Antibody replacements against a bacterial response regulatory domain-containing protein

Target sequence: MSRKVLIVDDDPSIRTLLDDYLIELDFEILHATDGREGWALYRQHSPDLVIADIFMPEMNGLELTEKIKDSDDPPPVMLISGVPLNQTEIEMQQERADGFLEKPYMFWQMKEMINKLLPETASA

Starting Fv, with heavy (HC) and light (LC) chains each numbered sequentially: VH: QVQLQESGPGLVKPSETLSLTCSVSGGSTIGYFWTWIRQPPGKGLEWVGYISHSGNANYNPSLKSRITISVAPSKNHFSLELTSMTAADTAVYYCARFDPELAIGIDYWGQGTLVTVSS VL: DIVMTQSPVSLPVTPGEPASISCNSSQSSLPRKRLLLLDWYLQKPGQSPKLMIYLTSRRAFGVPDRFSGSGSGTDFTLKISRVEAEDVGVYYCMQTFSPPPTFGPGTRVDIK

Predicted complex (target, then binder):
């Protein structure tokens, strides 16, 4: 069974790159272009992981995280930022999000974070 | 158009510290890794390390105890310090831009500067 | 560290003929479906390296269509359909899938 990841990012080039990353890791991918669409797809599809850019139109990633985390049995949420956060934004991210990556990041940093948030059982 | 230029001494005595600076012009500095790569004369390329605009650095494990890479975002400069230089560190040093988010790789390289460690 | 190997070490070519360069990783395999973080760089004599191919098969800006890349798993190939004099130099592959980034030792392409 493929686990589902919801990607919420308003840059089509970034969505394409993340698609390549997540298919490499055997995920089914759902795409949203803003937080409003992200919230709608979250409710419709119940993804196993949400990856959202903090800064995007309609509903930013911090607001989306709040709505998701207020739901029953919420999945992990990873936030991504292309710019430094102010102190208020850091506090909001730290209180509700399960993971955070600052751009730029390497594929192995993304893989490592996903493994942390969605560990699989494996024999050593 | 992005341009990168290395500057620093071309000659370093054994056991001393190499200090190089890369000047970056003609583009955004946010969203990229700013990278040092070296090439001993007549030999291949070796990745040294990189730093993001926000100061997150990563170093080649074989060199990590001797490397410091730093960035001065307001001046569009980043630097390399490599301590305890030996003859094995003689190389052309390149600064470069790496674009990991778009998987484009190292899309801009400086001209390179030869650093010789005289013994 | 992932060790990259390249073959041949040296490749003399006649202008207008095809050329093929191999690059292999030391790991037996990391399964790859679409994300093949393998680049090719050309270093012409006396110059800095230049990006030719990224993501195994994508040509960088300004790279002629006679250059193509392919591969999967541990095995990667750069092909030049018709070699021109300006293609002379040393070709390096580089992986960025696993830390740290590592280059192959290079393949020298010369006109014979």
């Amino acid at each position: 069974m493929s686990r589902k990841v919801l990607i919420v990012d308003d840059d089509p080039s970034i969505r394409t790159l993340l698609d390549d990353y997540l298919i490499e890791l055997d995920f089914e991918i759902l795409h949203a272009t803003d937080g409003r669409e992200g919230w709608a797809l979250y409710r419709q599809h119940s993804p196993d992981l949400v990856i959202a850019d903090i800064f995007m139109p309609e509903m930013n990633g911090l607001e989306l995280t709040e709505k998701i985390k207020d739901s029953d049995d919420p999945p992990p949420v990873m936030l991504i930022s292309g710019v430094p956060l102010n102190q208020t934004e850091i506090e909001m991210q730290q209180e509700r999000a399960d993971g955070f990556l600052e751009k730029p990041y390497m594929f192995w940093q993304m893989k490592e974070m996903i493994n942390k948030l969605l560990p699989e059982t494996a024999s050593a | 158009q992005v341009q990168l230029q290395e500057s620093g001494p071309g000659l370093v005595k054994p056991s001393e510290t190499l200090s190089l600076t890369c000047s970056v012009s003609g583009g955004s500095t946010i969203g990229y890794f700013w990278t040092w790569i070296r090439q001993p004369p007549g030999k291949g390329l070796e990745w040294v390390g990189y730093i993001s605009h926000s100061g997150n650095a990563n170093y080649n494990p074989s060199l990590k105890s001797r490397i410091t890479i730093s960035v001065a975002p307001s001046k569009n400069h980043f630097s390399l310090e490599l301590t305890s230089m030996t003859a094995a560190d003689t190389a052309v040093y390149y600064c470069a831009r790496f674009d990991p988010e778009l998987a484009i790789g190292i899309d801009y390289w400086g001209q390179g500067t030869l650093v010789t460690v005289s013994s | 560290d992932i060790v990259m190997t390249q073959s041949p070490v040296s490749l003399p070519v006649t202008p207008g003929e095809p050329a093929s360069i191999s690059c292999n990783s030391s790991q037996s395999s990391l399964p790859r479906k679409r994300l093949l973080l393998l680049d090719w760089y050309l270093q012409k004599p006396g110059q800095s390296p230049k990006l030719m191919i990224y993501l195994t098969s994508r040509r960088a800006f300004g790279v002629p269509d006679r250059f193509s890349g392919s591969g999967s798993g541990t095995d990667f190939t750069l092909k030049i359909s018709r070699v021109e004099a300006e293609d002379v130099g040393v070709y390096y592959c580089m992986q960025t899938f696993s830390p740290p980034p590592t280059f192959g030792p290079g393949t020298r392409v010369d006109i014979k």

All structures and outcomes here are computed predictions, plausible but untested by experiment.

1. Q: HC P100 rests on target P104, and LC S98 grazes target W108. What does HC P100A + LC S98E do? A: The design is predicted to bind more tightly and becomes the parent. HC A100 only brushes target P104 to M106, LC E98 forms a salt bridge with target K111, and HC S54 loses its hydrogen bond to target E102. The charge pair or a more flexible loop may help.

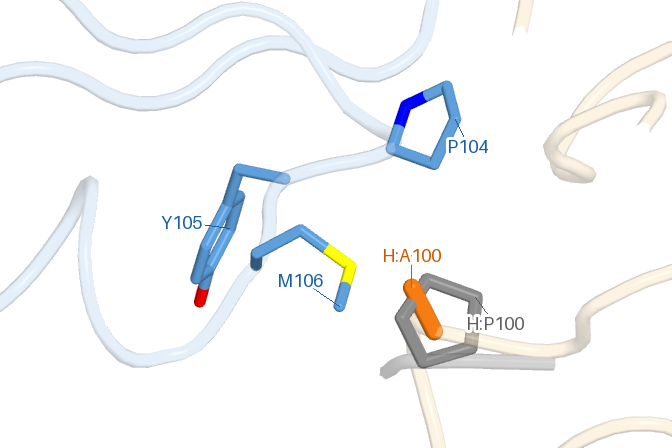
HC P100A beside target P104, Y105 and M106, with the old side chain gray, the new one orange and the target blue. Throughout, dashed lines are the polar contacts of just the one model drawn; the text counts only contacts that most of the models share.

2. Q: HC G31 grazes target P104, HC F33 covers target P104, Y105 and M106, and LC P31 meets target E24. How does HC G31Y + HC F33H + LC P31D fare? A: It is predicted to bind more weakly, so the parent stays. HC H33 hydrogen-bonds to the target P104 backbone but stops packing against target Y105. HC Y31 adds only glancing contacts, and LC D31 has no stable partner. Lost packing may outweigh the new bond.

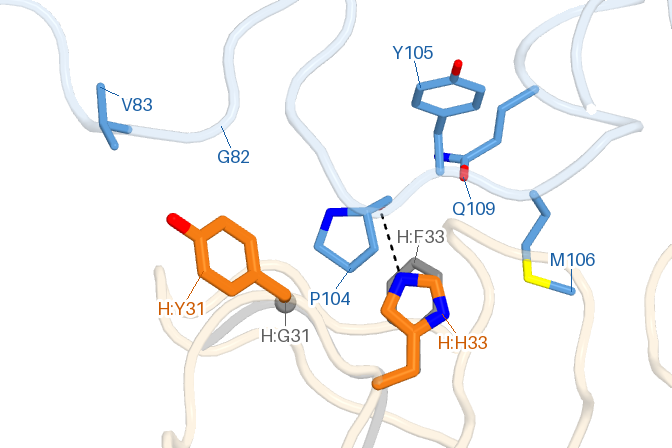
HC G31Y + HC F33H near target G82, V83 and P104 to M106.

3. Q: HC F98 lies against target M106, and HC L102 against target S13. What follows from HC F98S + HC L102F? A: Predicted to bind far more weakly, this design is dropped. No reliable pose emerges, so its contacts are unknown. Losing the ring beside the target methionine is one possible cause.

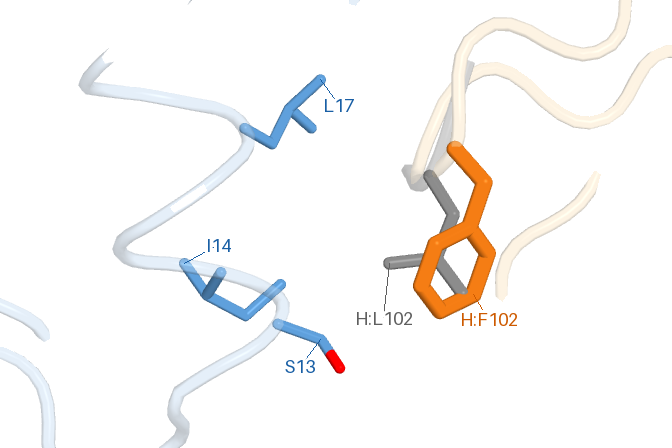
HC L102F with target S13, I14 and L17.

4. Q: HC S52, LC L30 and LC T96 contact target P104, F107 and M106, respectively. What about HC S52Y + LC L30E + LC T96P? A: The model has it binding far more weakly, and the parent stands. HC Y52 bonds to the target K103 backbone and LC E30 pairs with target K111. However, LC P96 leaves target M106, and HC E101 loses its salt bridge to target K103. These losses may dominate.

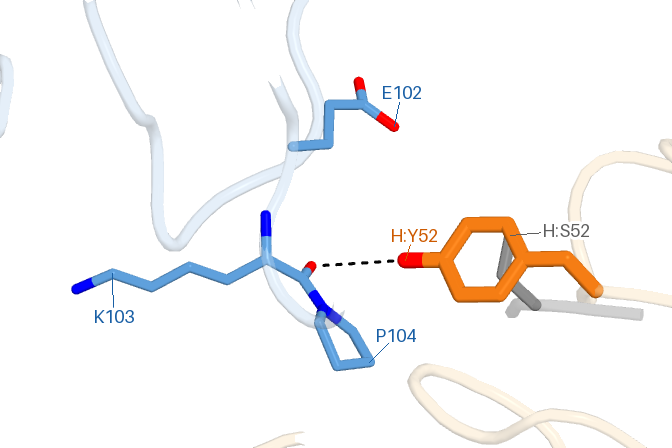
HC S52Y beside target E102, K103 and P104.

5. Q: HC F33 spans target P104 to M106, while LC L30 leans on target F107. Does HC F33L + LC L30G matter? A: Predicted binding is about unchanged, and neither replacement is kept. HC L33 still covers target P104 and M106, while LC S29 and the LC G30 backbone hydrogen-bond to target E24. These bonds perhaps offset the reduced packing.

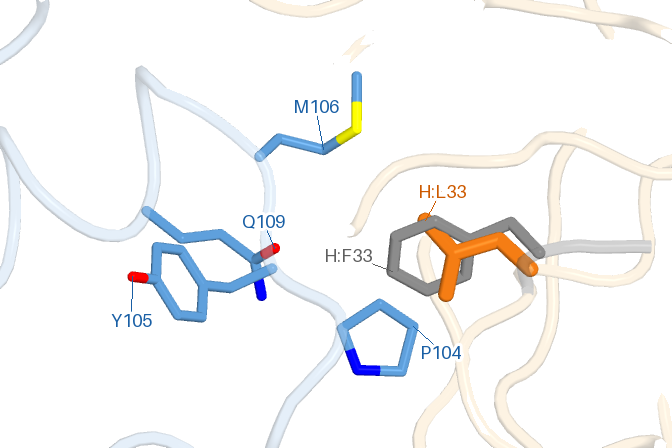
HC F33L with target P104, Y105, M106 and Q109.

6. Q: HC S54 skims target E102, and HC L102 sits on target S13. What comes of HC S54D + HC L102I? A: The design is expected to bind more weakly and is set aside. HC D54 puts a negative charge beside target E102, HC E101 lies near target D11, and HC I102 only grazes target S13, I14 and L17. Repulsion and looser packing probably both contribute.

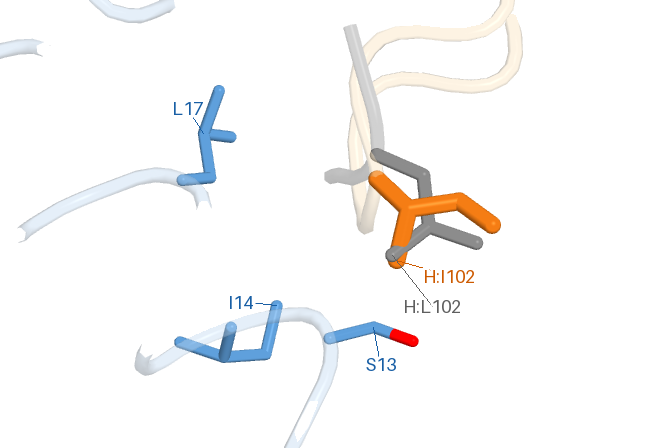
HC L102I near target S13, I14 and L17.

7. Q: HC F98 presses on target M106, and LC R34 just reaches target E24. How does HC F98K + LC R34V compare? A: The parent remains, as this design is predicted to bind far more weakly. Both positions keep similar contacts, but the HC E101 salt bridge to target K103 disappears. Placing a charged lysine against nonpolar methionine is likely costly.

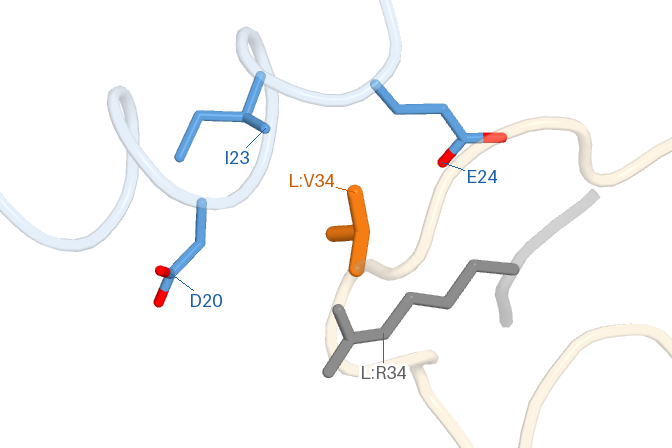
LC R34V near target D20, I23 and E24, with the parent overlaid on the new pose.

8. Q: HC A100 lightly touches target P104 to M106, and LC L30 contacts target F107. What does HC A100L + LC L30P do? A: It is predicted to bind far more weakly and is discarded. The model finds no dependable pose to explain why. Leucine might crowd the target loop, or proline might distort the LC loop.

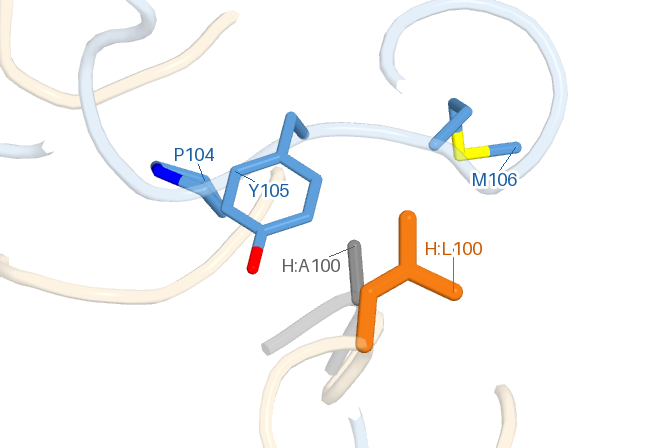
HC A100L with target P104, Y105 and M106.

9. Q: HC E101 contacts target I14 and forms a salt bridge with target K103. LC R32 grazes target I23, E24 and D26, and LC F97 grazes target F107 and W108. What about HC E101T + LC R32S + LC F97D? A: This design is predicted to bind more tightly and is the next parent. HC T101 packs against target K103 and Y105, bonding to the latter's backbone, while LC S32 and LC D97 touch little. Elsewhere, LC L36 and LC L55 settle onto target Y21 and L17, and HC S54 regains its bond to target E102. A closer overall fit seems likely, though no single replacement can be credited.

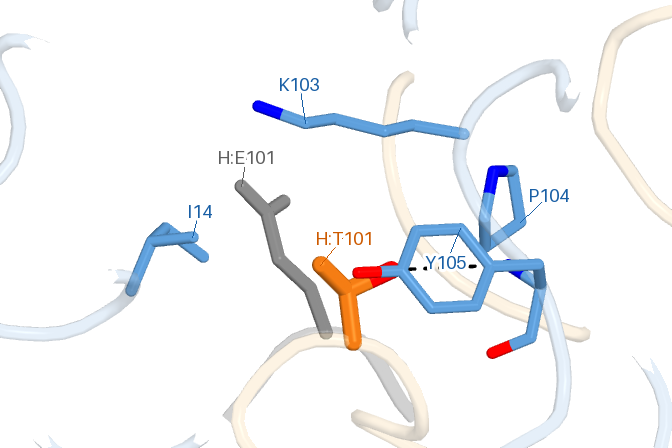
HC E101T among target I14, K103, P104 and Y105.

10. Q: HC Y32 brushes target P104, LC R34 pairs with target E24, and LC L36 covers target Y21 and E24. What follows from HC Y32F + LC R34N + LC L36G? A: Predicted binding hardly moves, so the parent is retained. HC F32 keeps the light touch, but the salt bridge and leucine contacts vanish. New packing, including HC A100 on target M106 and LC K33 on target L25, may compensate.

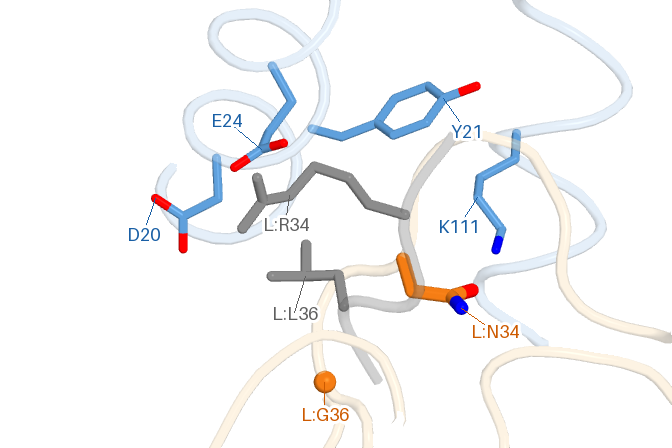
LC R34N + LC L36G near target D20, Y21, E24 and K111.

11. Q: HC A57 has no lasting target contact, and LC L37 rests on target F107. How does HC A57T + LC L37H fare? A: It is predicted to bind more weakly and is not kept. HC T57 remains uninvolved. LC H37 retains target F107 and hydrogen-bonds to target Y21, but LC L55 leaves target L17, a loss that may exceed the gain.

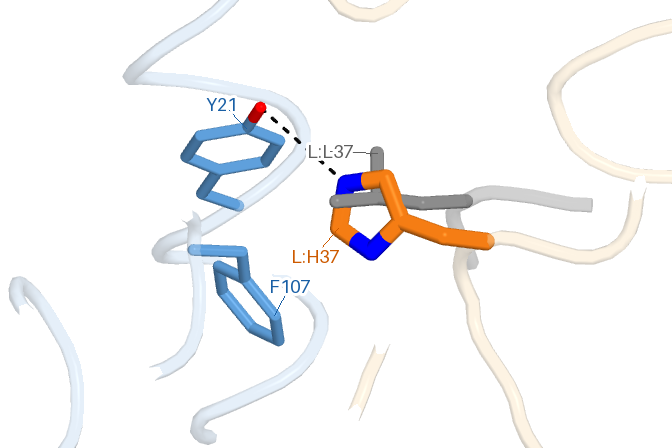
LC L37H beside target Y21 and F107.

12. Q: HC H53 skims target E102 to P104, and LC L37 meets target F107. What comes of HC H53F + LC L37K? A: Expected to bind more weakly, the design is dropped. HC F53 has no stable contact, and LC K37 shifts to target Y21. LC L36 loses that tyrosine and LC R34 its salt bridge to target E24, suggesting a disturbed LC loop.

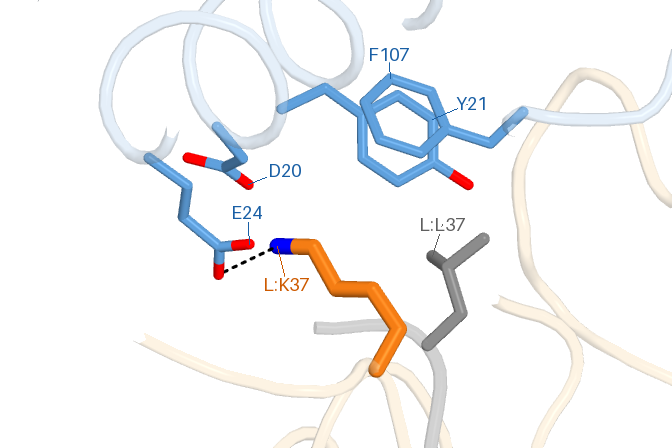
LC L37K with target D20, Y21, E24 and F107.

13. Q: HC L102 now lies on target I14, and LC L37 on target F107. What does HC L102Y + LC L37H do? A: The pair yields a new parent, predicted to bind more tightly. HC Y102 packs across target D11, S13 and I14 and hydrogen-bonds to the aspartate, while LC H37 keeps target F107. Tyrosine, offering both a broad ring and a hydroxyl, is the likelier contributor, but it is never tested alone.

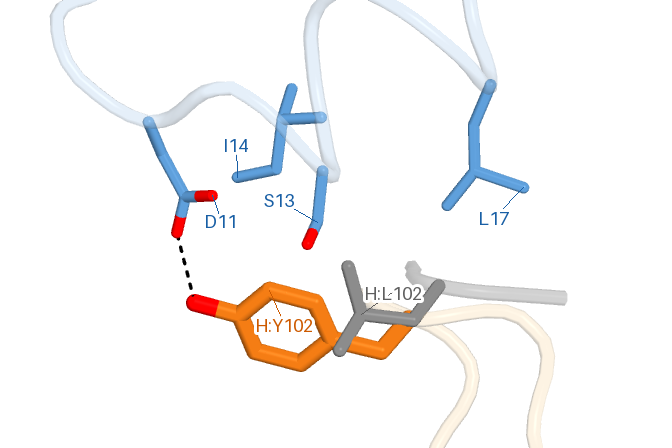
HC L102Y beside target D11, S13, I14 and L17.

14. Q: HC Y32 grazes target P104, LC L30 contacts target Y21, and LC S32 hydrogen-bonds to target E24. What about HC Y32G + LC L30A + LC S32G? A: The parent holds, since the design is predicted to bind far more weakly. HC G32 still grazes target P104, but the LC packing and bond are gone. Two new glycines may also make the loops too flexible.

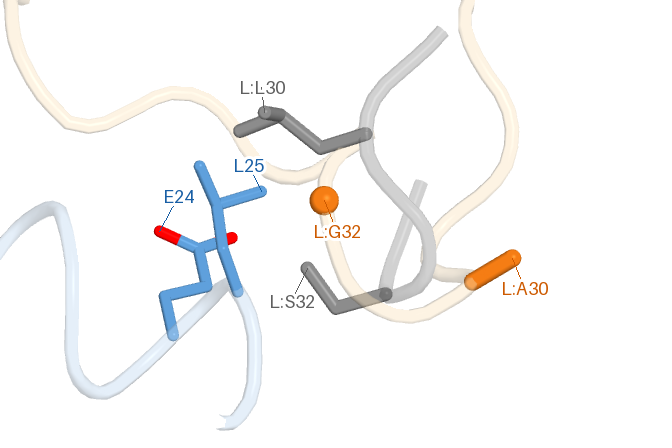
LC L30A + LC S32G near target E24 and L25, with the parent overlaid on the new pose.

15. Q: HC F33 covers target P104 to M106, and LC L36 covers target Y21 and E24. How does HC F33Y + LC L36M compare? A: It is predicted to bind more weakly and is set aside. Both positions keep their packing, HC Y33 adds hydrogen bonds to target Q109 and the target P104 backbone, and LC M36 also reaches target F107. The contacts do not explain the result.

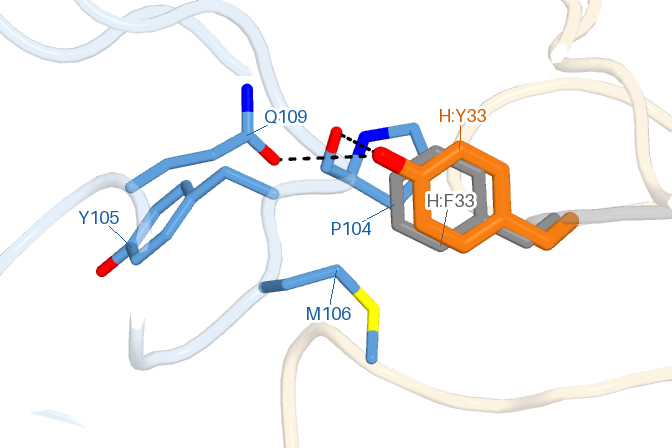
HC F33Y with target P104, Y105, M106 and Q109.

16. Q: HC Y102 engages target D11, S13 and I14, and LC R34 pairs with target E24. What follows from HC Y102V + LC R34E? A: The design is modelled as binding far more weakly and is discarded. HC V102 only skims the target helix, and LC E34 faces the like charge of target E24. Lost packing and repulsion probably outweigh a regained salt bridge between LC R58 and target D20.

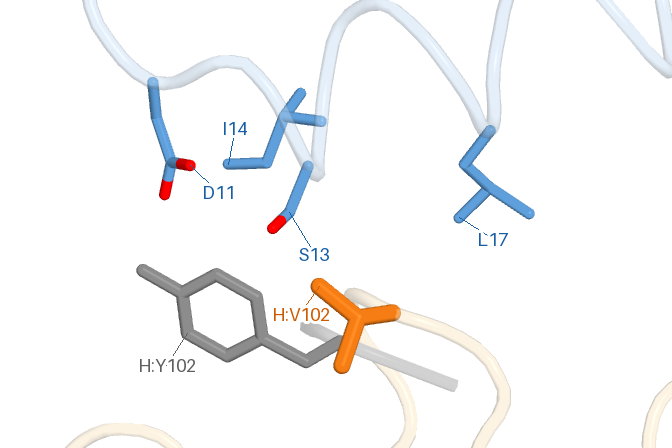
HC Y102V near target D11, S13, I14 and L17.

17. Q: LC D97 and LC E98 both lightly touch target W108. What does LC D97S + LC E98Y do? A: It is predicted to bind more weakly, leaving the parent in place. The new residues make only glancing contacts around target W108. LC S32 loses its hydrogen bond to target E24, which may account for the decline.

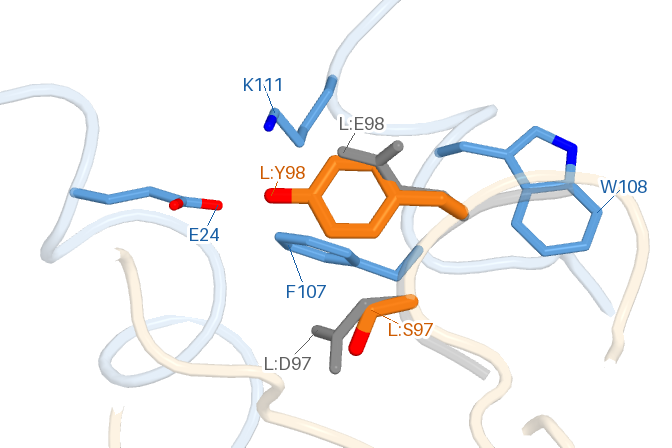
LC D97S + LC E98Y with target E24, F107, W108 and K111.

Design 13 is the best overall and is predicted to bind far more tightly than the start. It carries HC P100A + E101T + L102Y and LC R32S + L37H + F97D + S98E.

Final sequence: VH: QVQLQESGPGLVKPSETLSLTCSVSGGSTIGYFWTWIRQPPGKGLEWVGYISHSGNANYNPSLKSRITISVAPSKNHFSLELTSMTAADTAVYYCARFDATYAIGIDYWGQGTLVTVSS VL: DIVMTQSPVSLPVTPGEPASISCNSSQSSLPSKRLLHLDWYLQKPGQSPKLMIYLTSRRAFGVPDRFSGSGSGTDFTLKISRVEAEDVGVYYCMQTDEPPPTFGPGTRVDIK

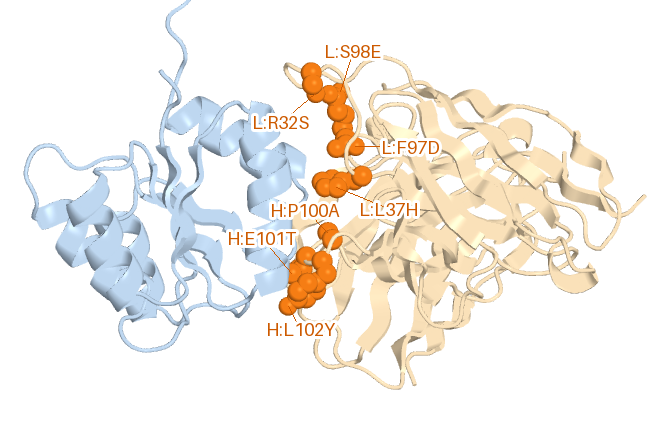
The final complex, with the target pale blue, the binder pale orange and side chains that differ from the start as orange spheres.

The predictions favor largely nonpolar cover over target P104 to W108, supplied by HC F33, Y50 and F98 and by LC H37, T96, P99 and P101. In the third HC loop they favor a small residue at 100, threonine at 101, and tyrosine at 102 reaching target D11. Along the target helix, they favor LC L55 on target L17, LC L30 and L36 on target Y21, and LC S32 and R34 as polar partners for target E24, although some of these contacts can be traded for others.

Designs are predicted to fare worse with acids facing target E24 or E102, polar residues at HC 98, polar rings at HC 33, or isoleucine or valine at HC 102. Because the replacements always come in groups, each of these preferences is an inference.